# A nanobody against a Cytophagales LSM domain

The surface we are looking at belongs to an LSM domain-containing protein from Cytophagales. It takes in one side of a helix, a stretch of beta sheet with its connecting loops, and a short helical turn. Our binder is a nanobody of 125 residues that lies across this patch.

Target sequence: MGKRLIRIRATELLNNWTSETANRLINAEVNVVFLDGRTLHGRLLNVQNFELSVRDNVGHGHLVPIQTVDEVILDEKAPF

Starting nanobody: QVQLVESGGGSVQAGGSLRLSCAASGNINGNYVFGWFRQGPGKEREGVASIWRGDGRTYYTDSVKGRFTISQDNAKNTIYLQMNSLKPEDTAMYFCAGSEIRPNGGIYTIEKTYWGRGTQVTVSS

Backbone model:
């Protein structure tokens, strides 16, 4: 059984913040994919004022401007 | 060190237009995201629009999409906010901000943010 990857573009994060997508993403483990292909893995704490707040695996917080983000990837297991 | 000076605020009737300017000076050789923020009476400061100096990518808060346009003139180190179809709820102190971005541990994060003093926009009904 494969994992389901949910890919959310930066503009989609802004447009849907207070909706179903925001509810799915708050406190989720994500990969933030930057425009140059680099990634940040961590827990997405908030999306506010064009910035992502992400806590990495060692507990450090990061402020990430949305402009540098290509997409955010959530690894959800299939409901089955 | 970076200094930001806003201008262009004032009073206007609903439906009118204003253009805000933010002149940036100092050492702005780094990778910057510039933005306009506003704080209305009794409200928290909120992001209005932002632009990445590098590739010009822009974002807007939903309440201003289609009415406001952020732009930049890199030769003059100036960031603009064209505000059209103004509404009374746009009344606020508008601040320019510049956030320096640096790689940190293989990721891009905000290193520091500089703020202007703000310019008042008042929209009467």
């Amino acid at each position: 059984m494969g994992k389901r990857l949910i890919r959310i573009r930066a503009t989609e994060l802004l447009n849907n913040w207070t909706s179903e997508t925001a509810n799915r993403l708050i406190n989720a483990e994500v990969n933030v994919v930057f425009l140059d292909g680099r990634t940040l893995h961590g827990r997405l704490l908030n999306v506010q004022n064009f910035e992502l707040s992400v806590r990495d695996n060692v507990g450090h917080g990061h402020l990430v401007p949305i402009q540098t983000v290509d997409e955010v990837i959530l690894d959800e297991k299939a409901p089955f | 060190q970076v200094q930001l000076v806003e201008s262009g605020g004032g009073s206007v009737q609903a439906g009118g237009s204003l253009r805000l300017s933010c002149a940036a000076s100092g050492n702005i050789n780094g990778n910057y995201v510039f933005g306009w923020f506003r704080q209305g009476p009794g409200k928290e400061r909120e992001g209005v629009a932002s632009i990445w100096r590098g590739d010009g990518r822009t974002y807007y808060t939903d309440s201003v999409k289609g009415r406001f346009t952020i732009s930049q003139d890199n030769a003059k180190n100036t960031i603009y906010l064209q505000m059209n179809s103004l509404k009374p709820e746009d009344t606020a102190m508008y601040f320019c901000a510049g956030s320096e971005i640096r790689p940190n541990g293989g990721i891009y994060t905000i290193e520091k943010t500089y703020w202007g003093r703000g310019t008042q926009v008042t929209v009467s009904s």

Numbering runs sequentially along each chain, rather than by an antibody scheme. All structures and binding effects here are computed, not measured, and could be mistaken.

At the start, the nanobody's CDR2 loop covers the target's T11, L14, L35, F50 and the turn from I66 to T68. CDR3 lies over the target's F34, D36 and L40 and follows the strand from H62 to P65. Every substitution is in the binder, and each variant is compared with its parent, the best design up to that point.

## CDR2 and the target's F50 and Q67

As a variant of the starting design, S50E is predicted to be a weaker binder. The binder's S50 sits against the target's F50 and hydrogen-bonds to its Q67. Glutamate brings extra length and a charge beside that aromatic ring, which may be hard to accommodate. The variant has no reliable pose, so we cannot read off its new contacts.

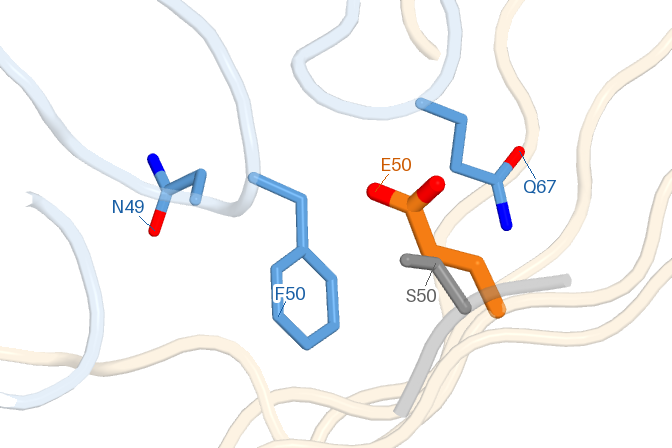
S50E beside the target's N49, F50 and Q67, with the old side chain gray, the new one orange and target residues blue. Dashes in these pictures mark polar contacts in a single prediction; some don't hold up in repeat predictions, and the text doesn't count them.

If we introduce S50L/I107P/Y108F, what we see is looser predicted binding. In the parent, I107 rests on the target's F34, L40 and H62, while Y108 lies against the target's F34, D36 and T68 and hydrogen-bonds to D36. The substitutions remove the hydroxyls at binder positions 50 and 108 and constrain the CDR3 backbone with proline. The pose becomes uncertain, and any of them could be responsible.

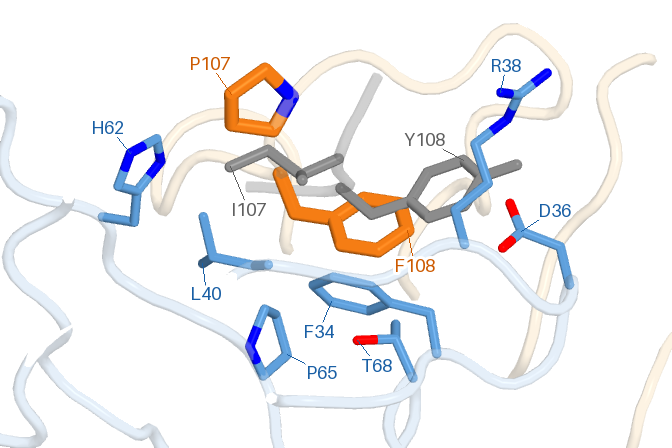
Y108F and I107P near the target's F34, D36, L40, H62 and T68.

R57F/Y59G/G106S, applied to this binder, yields a looser binder in the prediction, again without a settled pose. The binder's R57 leans on the target's L35, and its G106 only grazes the target's R38. Y59 does much more, spanning the target's T11, L14, F50, I66 and Q67. Glycine cannot fill that space, which makes it the likeliest cause, though it is not tested alone.

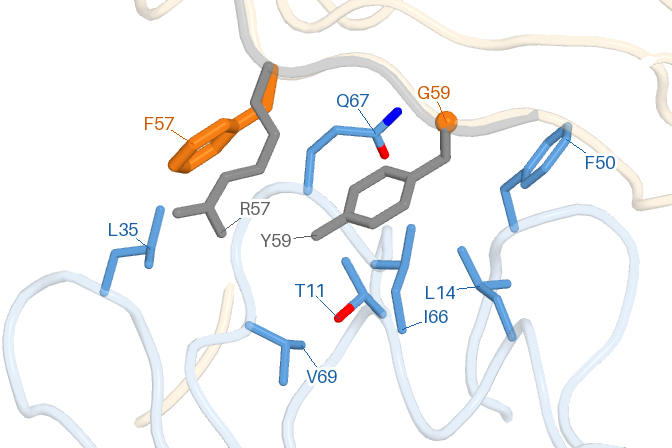
Y59G and R57F, laid onto the parent's pose, with the target's T11, L14, L35, F50, I66 and Q67.

After S50M, the binder is expected to hold the target more loosely than the parent does. No dependable arrangement emerges. Methionine is uncharged and could suit the target's F50, so charge alone is unlikely to explain the trouble here. Like glutamate, it is much longer than serine and lacks the hydroxyl that can bond to the target's Q67.

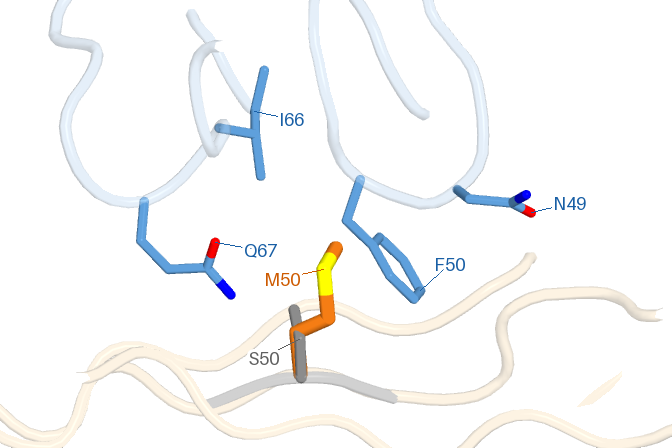
S50M, laid onto the parent's pose, among the target's N49, F50, I66 and Q67.

## CDR3 along the target's strand

The T109N/I110S variant is a weaker binder by prediction, and its placement is unclear. The parent's T109 touches the target's H62. Its I110 rests on the target's E51, L63 and P65 and makes a backbone-to-backbone hydrogen bond with L63. Serine could still offer that backbone bond, but it gives up most of the nonpolar surface that probably supports it.

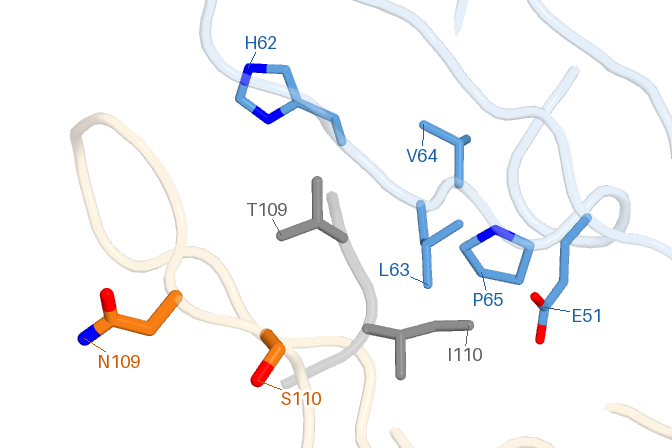
I110S and T109N, laid onto the parent's pose, along the target's E51, H62, L63 and P65.

With I110L alone, we again see looser modelled binding and no trustworthy pose. Leucine matches isoleucine in size and greasiness, but it branches one carbon farther from the backbone. We can infer that shape matters over the target's L63 and P65, perhaps because isoleucine also favors the extended backbone used for strand pairing.

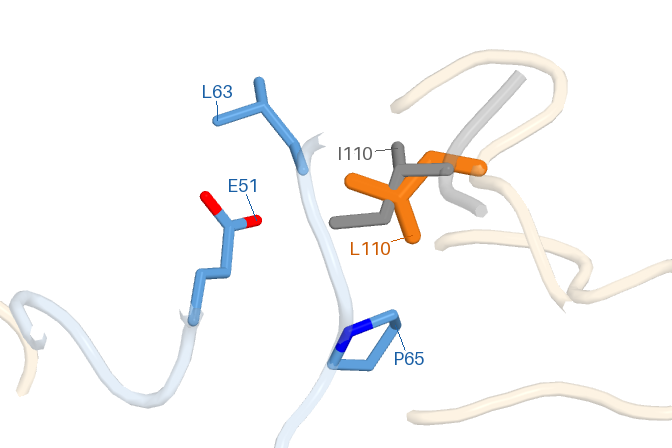
I110L beside the target's E51, L63 and P65.

W52I/Y59R/I110V yields a binder predicted to be looser, with its position unresolved. The parent's W52 covers the target's L35, Q67 and T68, and isoleucine offers less surface there. Arginine at binder position 59 brings charge to a largely nonpolar patch, while valine at 110 keeps the branching but loses a carbon. We cannot separate these effects.

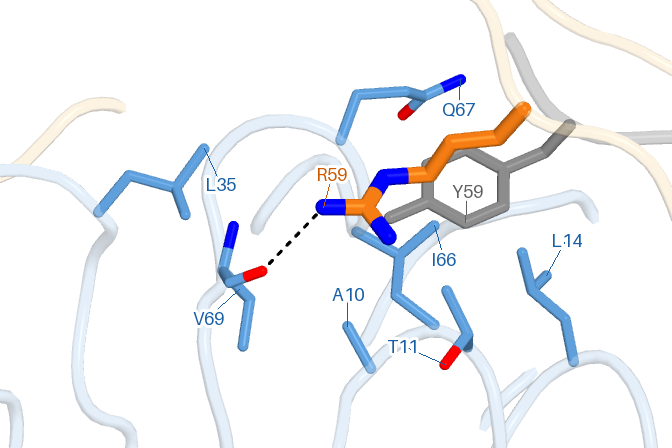
Y59R among the target's T11, L14, I66 and Q67.

After S50D/Y108H/I110L, the modelled hold on the target is looser than the parent's, and no clear pose forms. I110L is already unfavorable alone. On top of it, aspartate puts a charge beside the target's F50, and histidine probably falls short of tyrosine's reach to the target's D36.

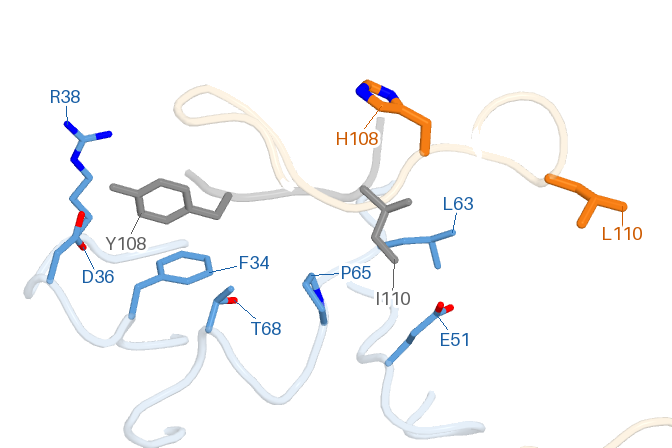
Y108H and I110L, laid onto the parent's pose, with the target's F34, D36, E51, L63, P65 and T68.

## The rim near the target's L35 and R38

As a variant of the parent, R57E/G106L is computed to be weaker. One substitution reverses the charge of the side chain lying on the target's L35. The other adds bulk near the target's R38, where glycine may let CDR3 bend. With no firm pose, both remain possible explanations.

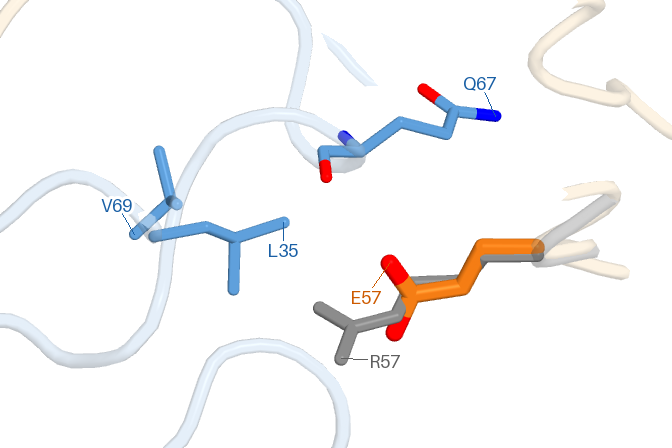
R57E, laid onto the parent's pose, near the target's L35, Q67 and V69.

If we introduce P103L, what we see is tighter predicted binding. The binder's proline has no steady contact, whereas leucine packs against the target's R38. Arginine has a hydrocarbon stem beneath its charged tip, so it can be a good partner for a nonpolar side chain.

The interface also adjusts. The binder's I101 gains the target's T68, while its V33, W52 and I107 lose the target's P65, L35 and F34, respectively. The gain may therefore reflect both the new contact and a loop freed from proline. P103L is carried forward in our new parent.

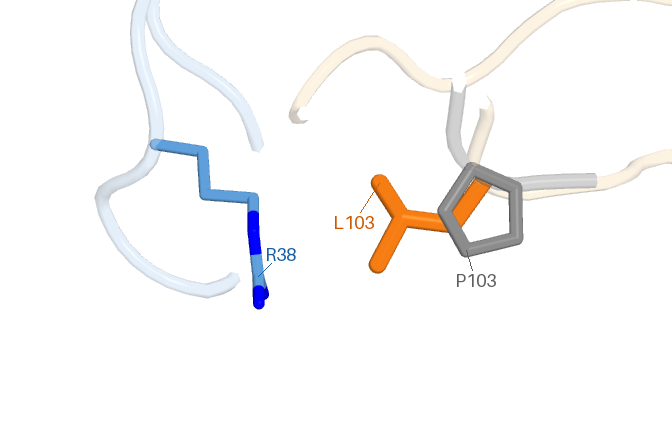
P103L next to the target's R38.

## Across the CDR2 and CDR3 surfaces

S50L, applied to this parent, yields a much looser binder in the model, with no stable placement. This time leucine is the only change. Although it could in principle pack on the target's F50, it is bulkier than serine and cannot hydrogen-bond to the target's Q67. Either difference could account for the loss.

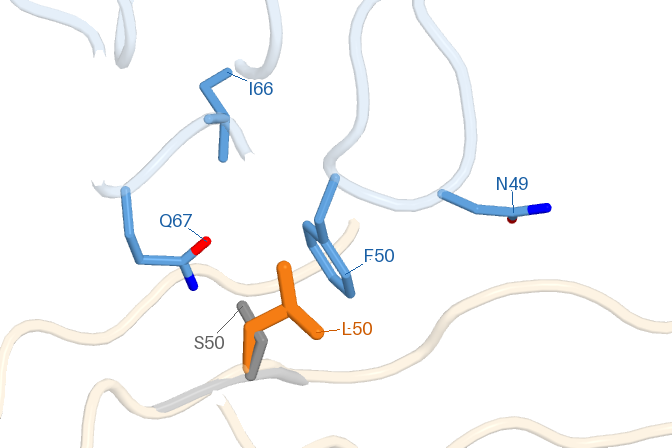
S50L, laid onto the parent's pose, with the target's N49, F50, I66 and Q67.

After Y59H/I101V/Y108E, the binder is predicted to hold on far more loosely, and its pose is uncertain. Histidine is a smaller, more polar cover for the target's L14 and F50, and valine trims the side chain on the target's P65 and T68. Glutamate replaces a ring and hydrogen-bond donor with a negative charge near the target's D36. Repulsion is plausible, but no single substitution can be blamed.

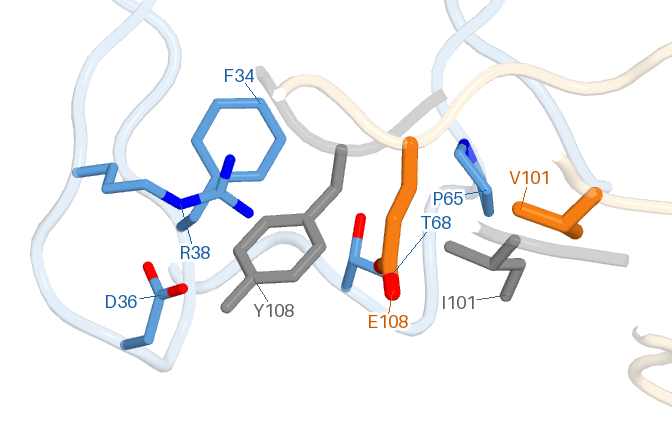
Y108E and I101V near the target's F34, D36, R38, P65 and T68.

The Y32F/L103P/K112N variant is expected to be a weaker binder. Binder positions 32 and 112 have no steady contact before or after, while the restored proline only brushes the target's R38. The binder's I107 regains the target's F34, and its I101 loses the target's T68. This partly reverses what P103L does, supporting leucine's value, although the other two changes could act indirectly.

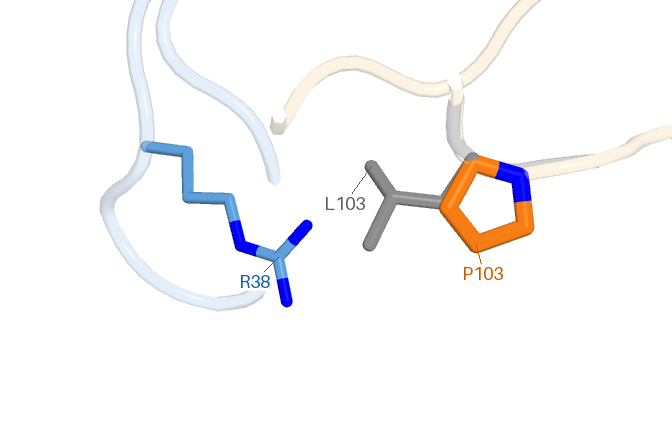
L103P beside the target's R38.

With S50W, we see much looser computed binding and no credible pose. Stacking tryptophan on the target's F50 sounds attractive, but a large ring needs room. Acidic, flexible, branched and aromatic replacements have now all fared poorly, suggesting a confined site suited to serine and its bond to the target's Q67.

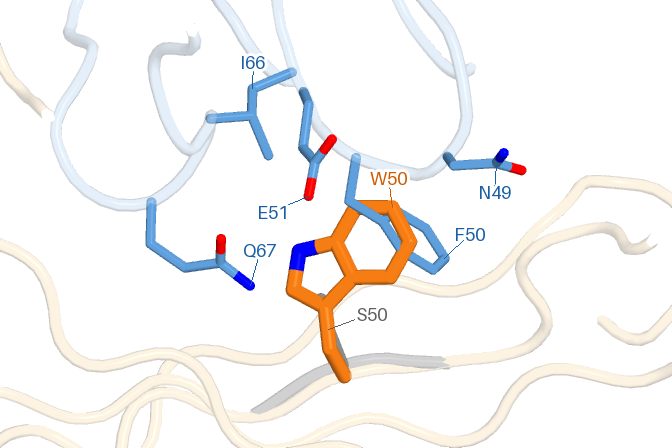
S50W, laid onto the parent's pose, amid the target's N49, F50, E51, I66 and Q67.

V33Y/R57L/I107L yields a far looser binder by prediction. In this parent, V33 touches the target's Q67, R57 hydrogen-bonds to that residue's backbone, and I107 rests on the target's L40 and H62. Tyrosine may crowd the first site, leucine cannot make arginine's bond, and I107L reshapes the third contact. The pose is too uncertain to tell which matters.

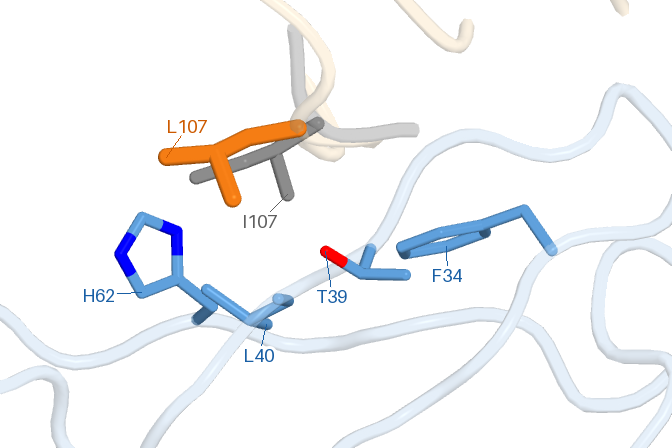
I107L near the target's F34, T39, L40 and H62.

After R57F/L103E, the predicted grip is far looser than the parent's, with no well-defined pose. Phenylalanine cannot donate a side-chain hydrogen bond to the backbone of the target's Q67, and glutamate gives up leucine's packing on the target's R38. We might hope for a salt bridge with that arginine, but nothing here shows one forming.

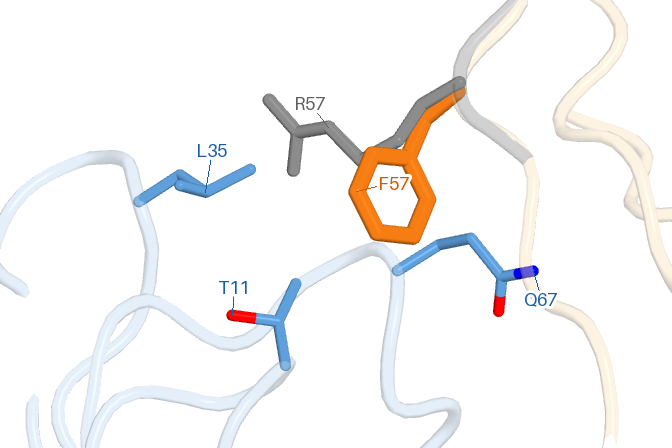
R57F, laid onto the parent's pose, beside the target's T11, L35 and Q67.

As a variant of the parent, Y59I/Y108L is modelled as a weaker binder. Isoleucine reaches the same target residues as Y59. Leucine, however, loses Y108's packing on the target's F34 and its hydrogen bond to D36, and merely skims the target's V64, P65 and T68.

Other contacts shift too. The binder's F37 picks up the target's F50, but its G47 loses a backbone bond to the target's N49, and its V33 and W52 leave the target's Q67. Y108L looks the more costly substitution, though that is an inference.

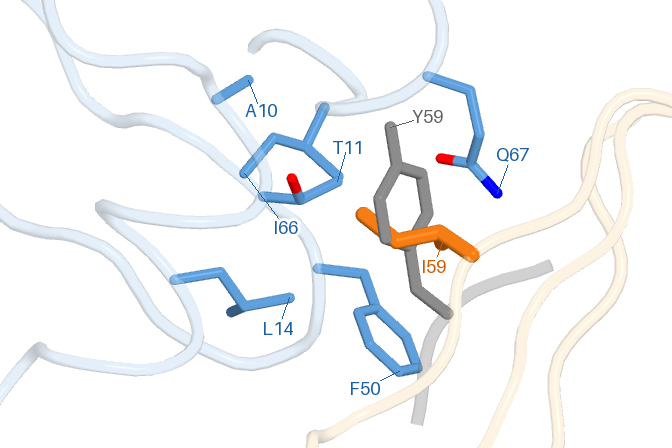
Y59I among the target's T11, L14, F50, I66 and Q67.

## Around the target's H62 and E51

If we introduce D55N/T109E, what we see is tighter predicted binding. In this parent, T109 makes only glancing contact with the target's H62, L63 and P65. The longer glutamate hydrogen-bonds to H62, whose ring can donate to a carboxylate. Binder position 55 has no steady contact either way, and R57 loses its bond to the backbone of the target's Q67.

The new histidine bond is the most direct explanation, but removing the charge at position 55 may contribute. Both substitutions are carried forward.

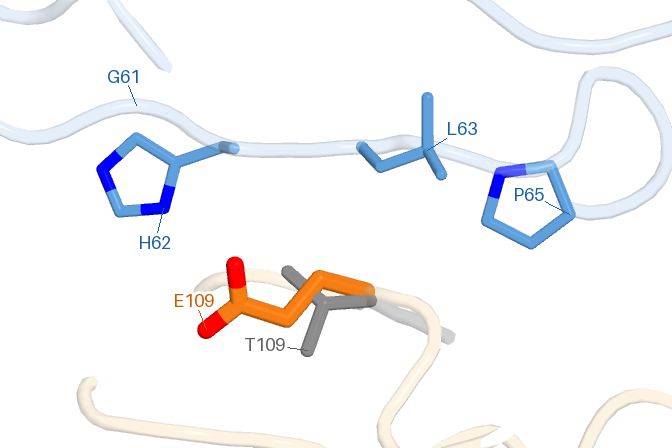
T109E by the target's G61, H62, L63 and P65.

W52Y/S99R/I101V, applied to this parent, yields a tighter binder in the prediction. The binder's S99 hardly reaches the target's E51, whereas arginine lies against it and forms a salt bridge. Tyrosine keeps W52's contacts with the target's Q67 and T68, and valine keeps I101's contact with the target's P65 while giving up T68.

Nearby, the binder's V33 moves from the target's Q67 to P65, and its N55 now hydrogen-bonds to the backbone of Q67. The salt bridge is an appealing explanation, but the gain belongs to the three substitutions together, and all are kept.

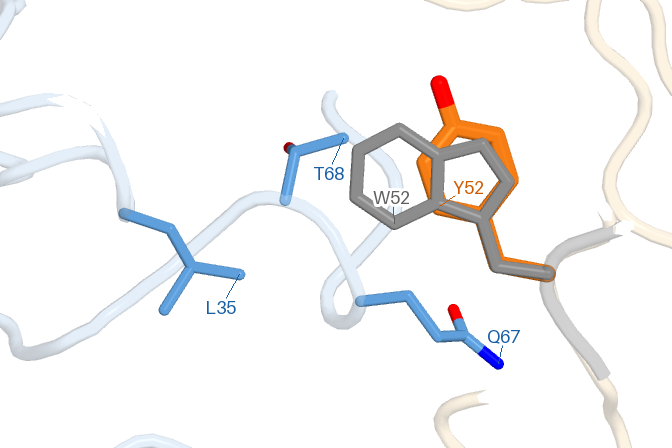
W52Y near the target's L35, Q67 and T68.

## What this surface asks of a binder

The best design overall carries W52Y/D55N/S99R/I101V/P103L/T109E. It is predicted to bind far better than the starting nanobody, and its interface is modelled with confidence.

Final sequence: QVQLVESGGGSVQAGGSLRLSCAASGNINGNYVFGWFRQGPGKEREGVASIYRGNGRTYYTDSVKGRFTISQDNAKNTIYLQMNSLKPEDTAMYFCAGREVRLNGGIYEIEKTYWGRGTQVTVSS

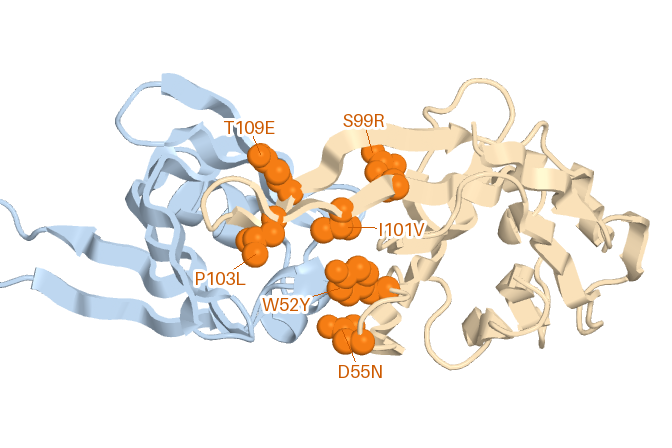
The final complex, with the target pale blue, the binder pale orange and side chains that differ from the start as orange spheres.

The predictions favor preserving the central contacts. Binder position 50 suits a small serine between the target's F50 and Q67, and position 110 suits isoleucine over the target's L63 and P65. They also favor tyrosine at 59, covering the target's helix and F50, and at 108, packing on the target's F34 and bonding to D36, though those tyrosines are only changed in combinations.

Around that core, they favor side chains that reach underused target residues: leucine at 103 for R38, glutamate at 109 for H62, and arginine at 99 for E51. Only the leucine is shown to help on its own. Tyrosine at 52, asparagine at 55 and valine at 101 fit within favored combinations, and arginine at 57 and isoleucine at 107 stay in place.

The predictions argue against bulk or negative charge at binder position 50 and against reshaping position 110, even to leucine. More tentatively, they discourage replacing the tyrosines at 59 and 108 or placing an acid opposite the target's D36.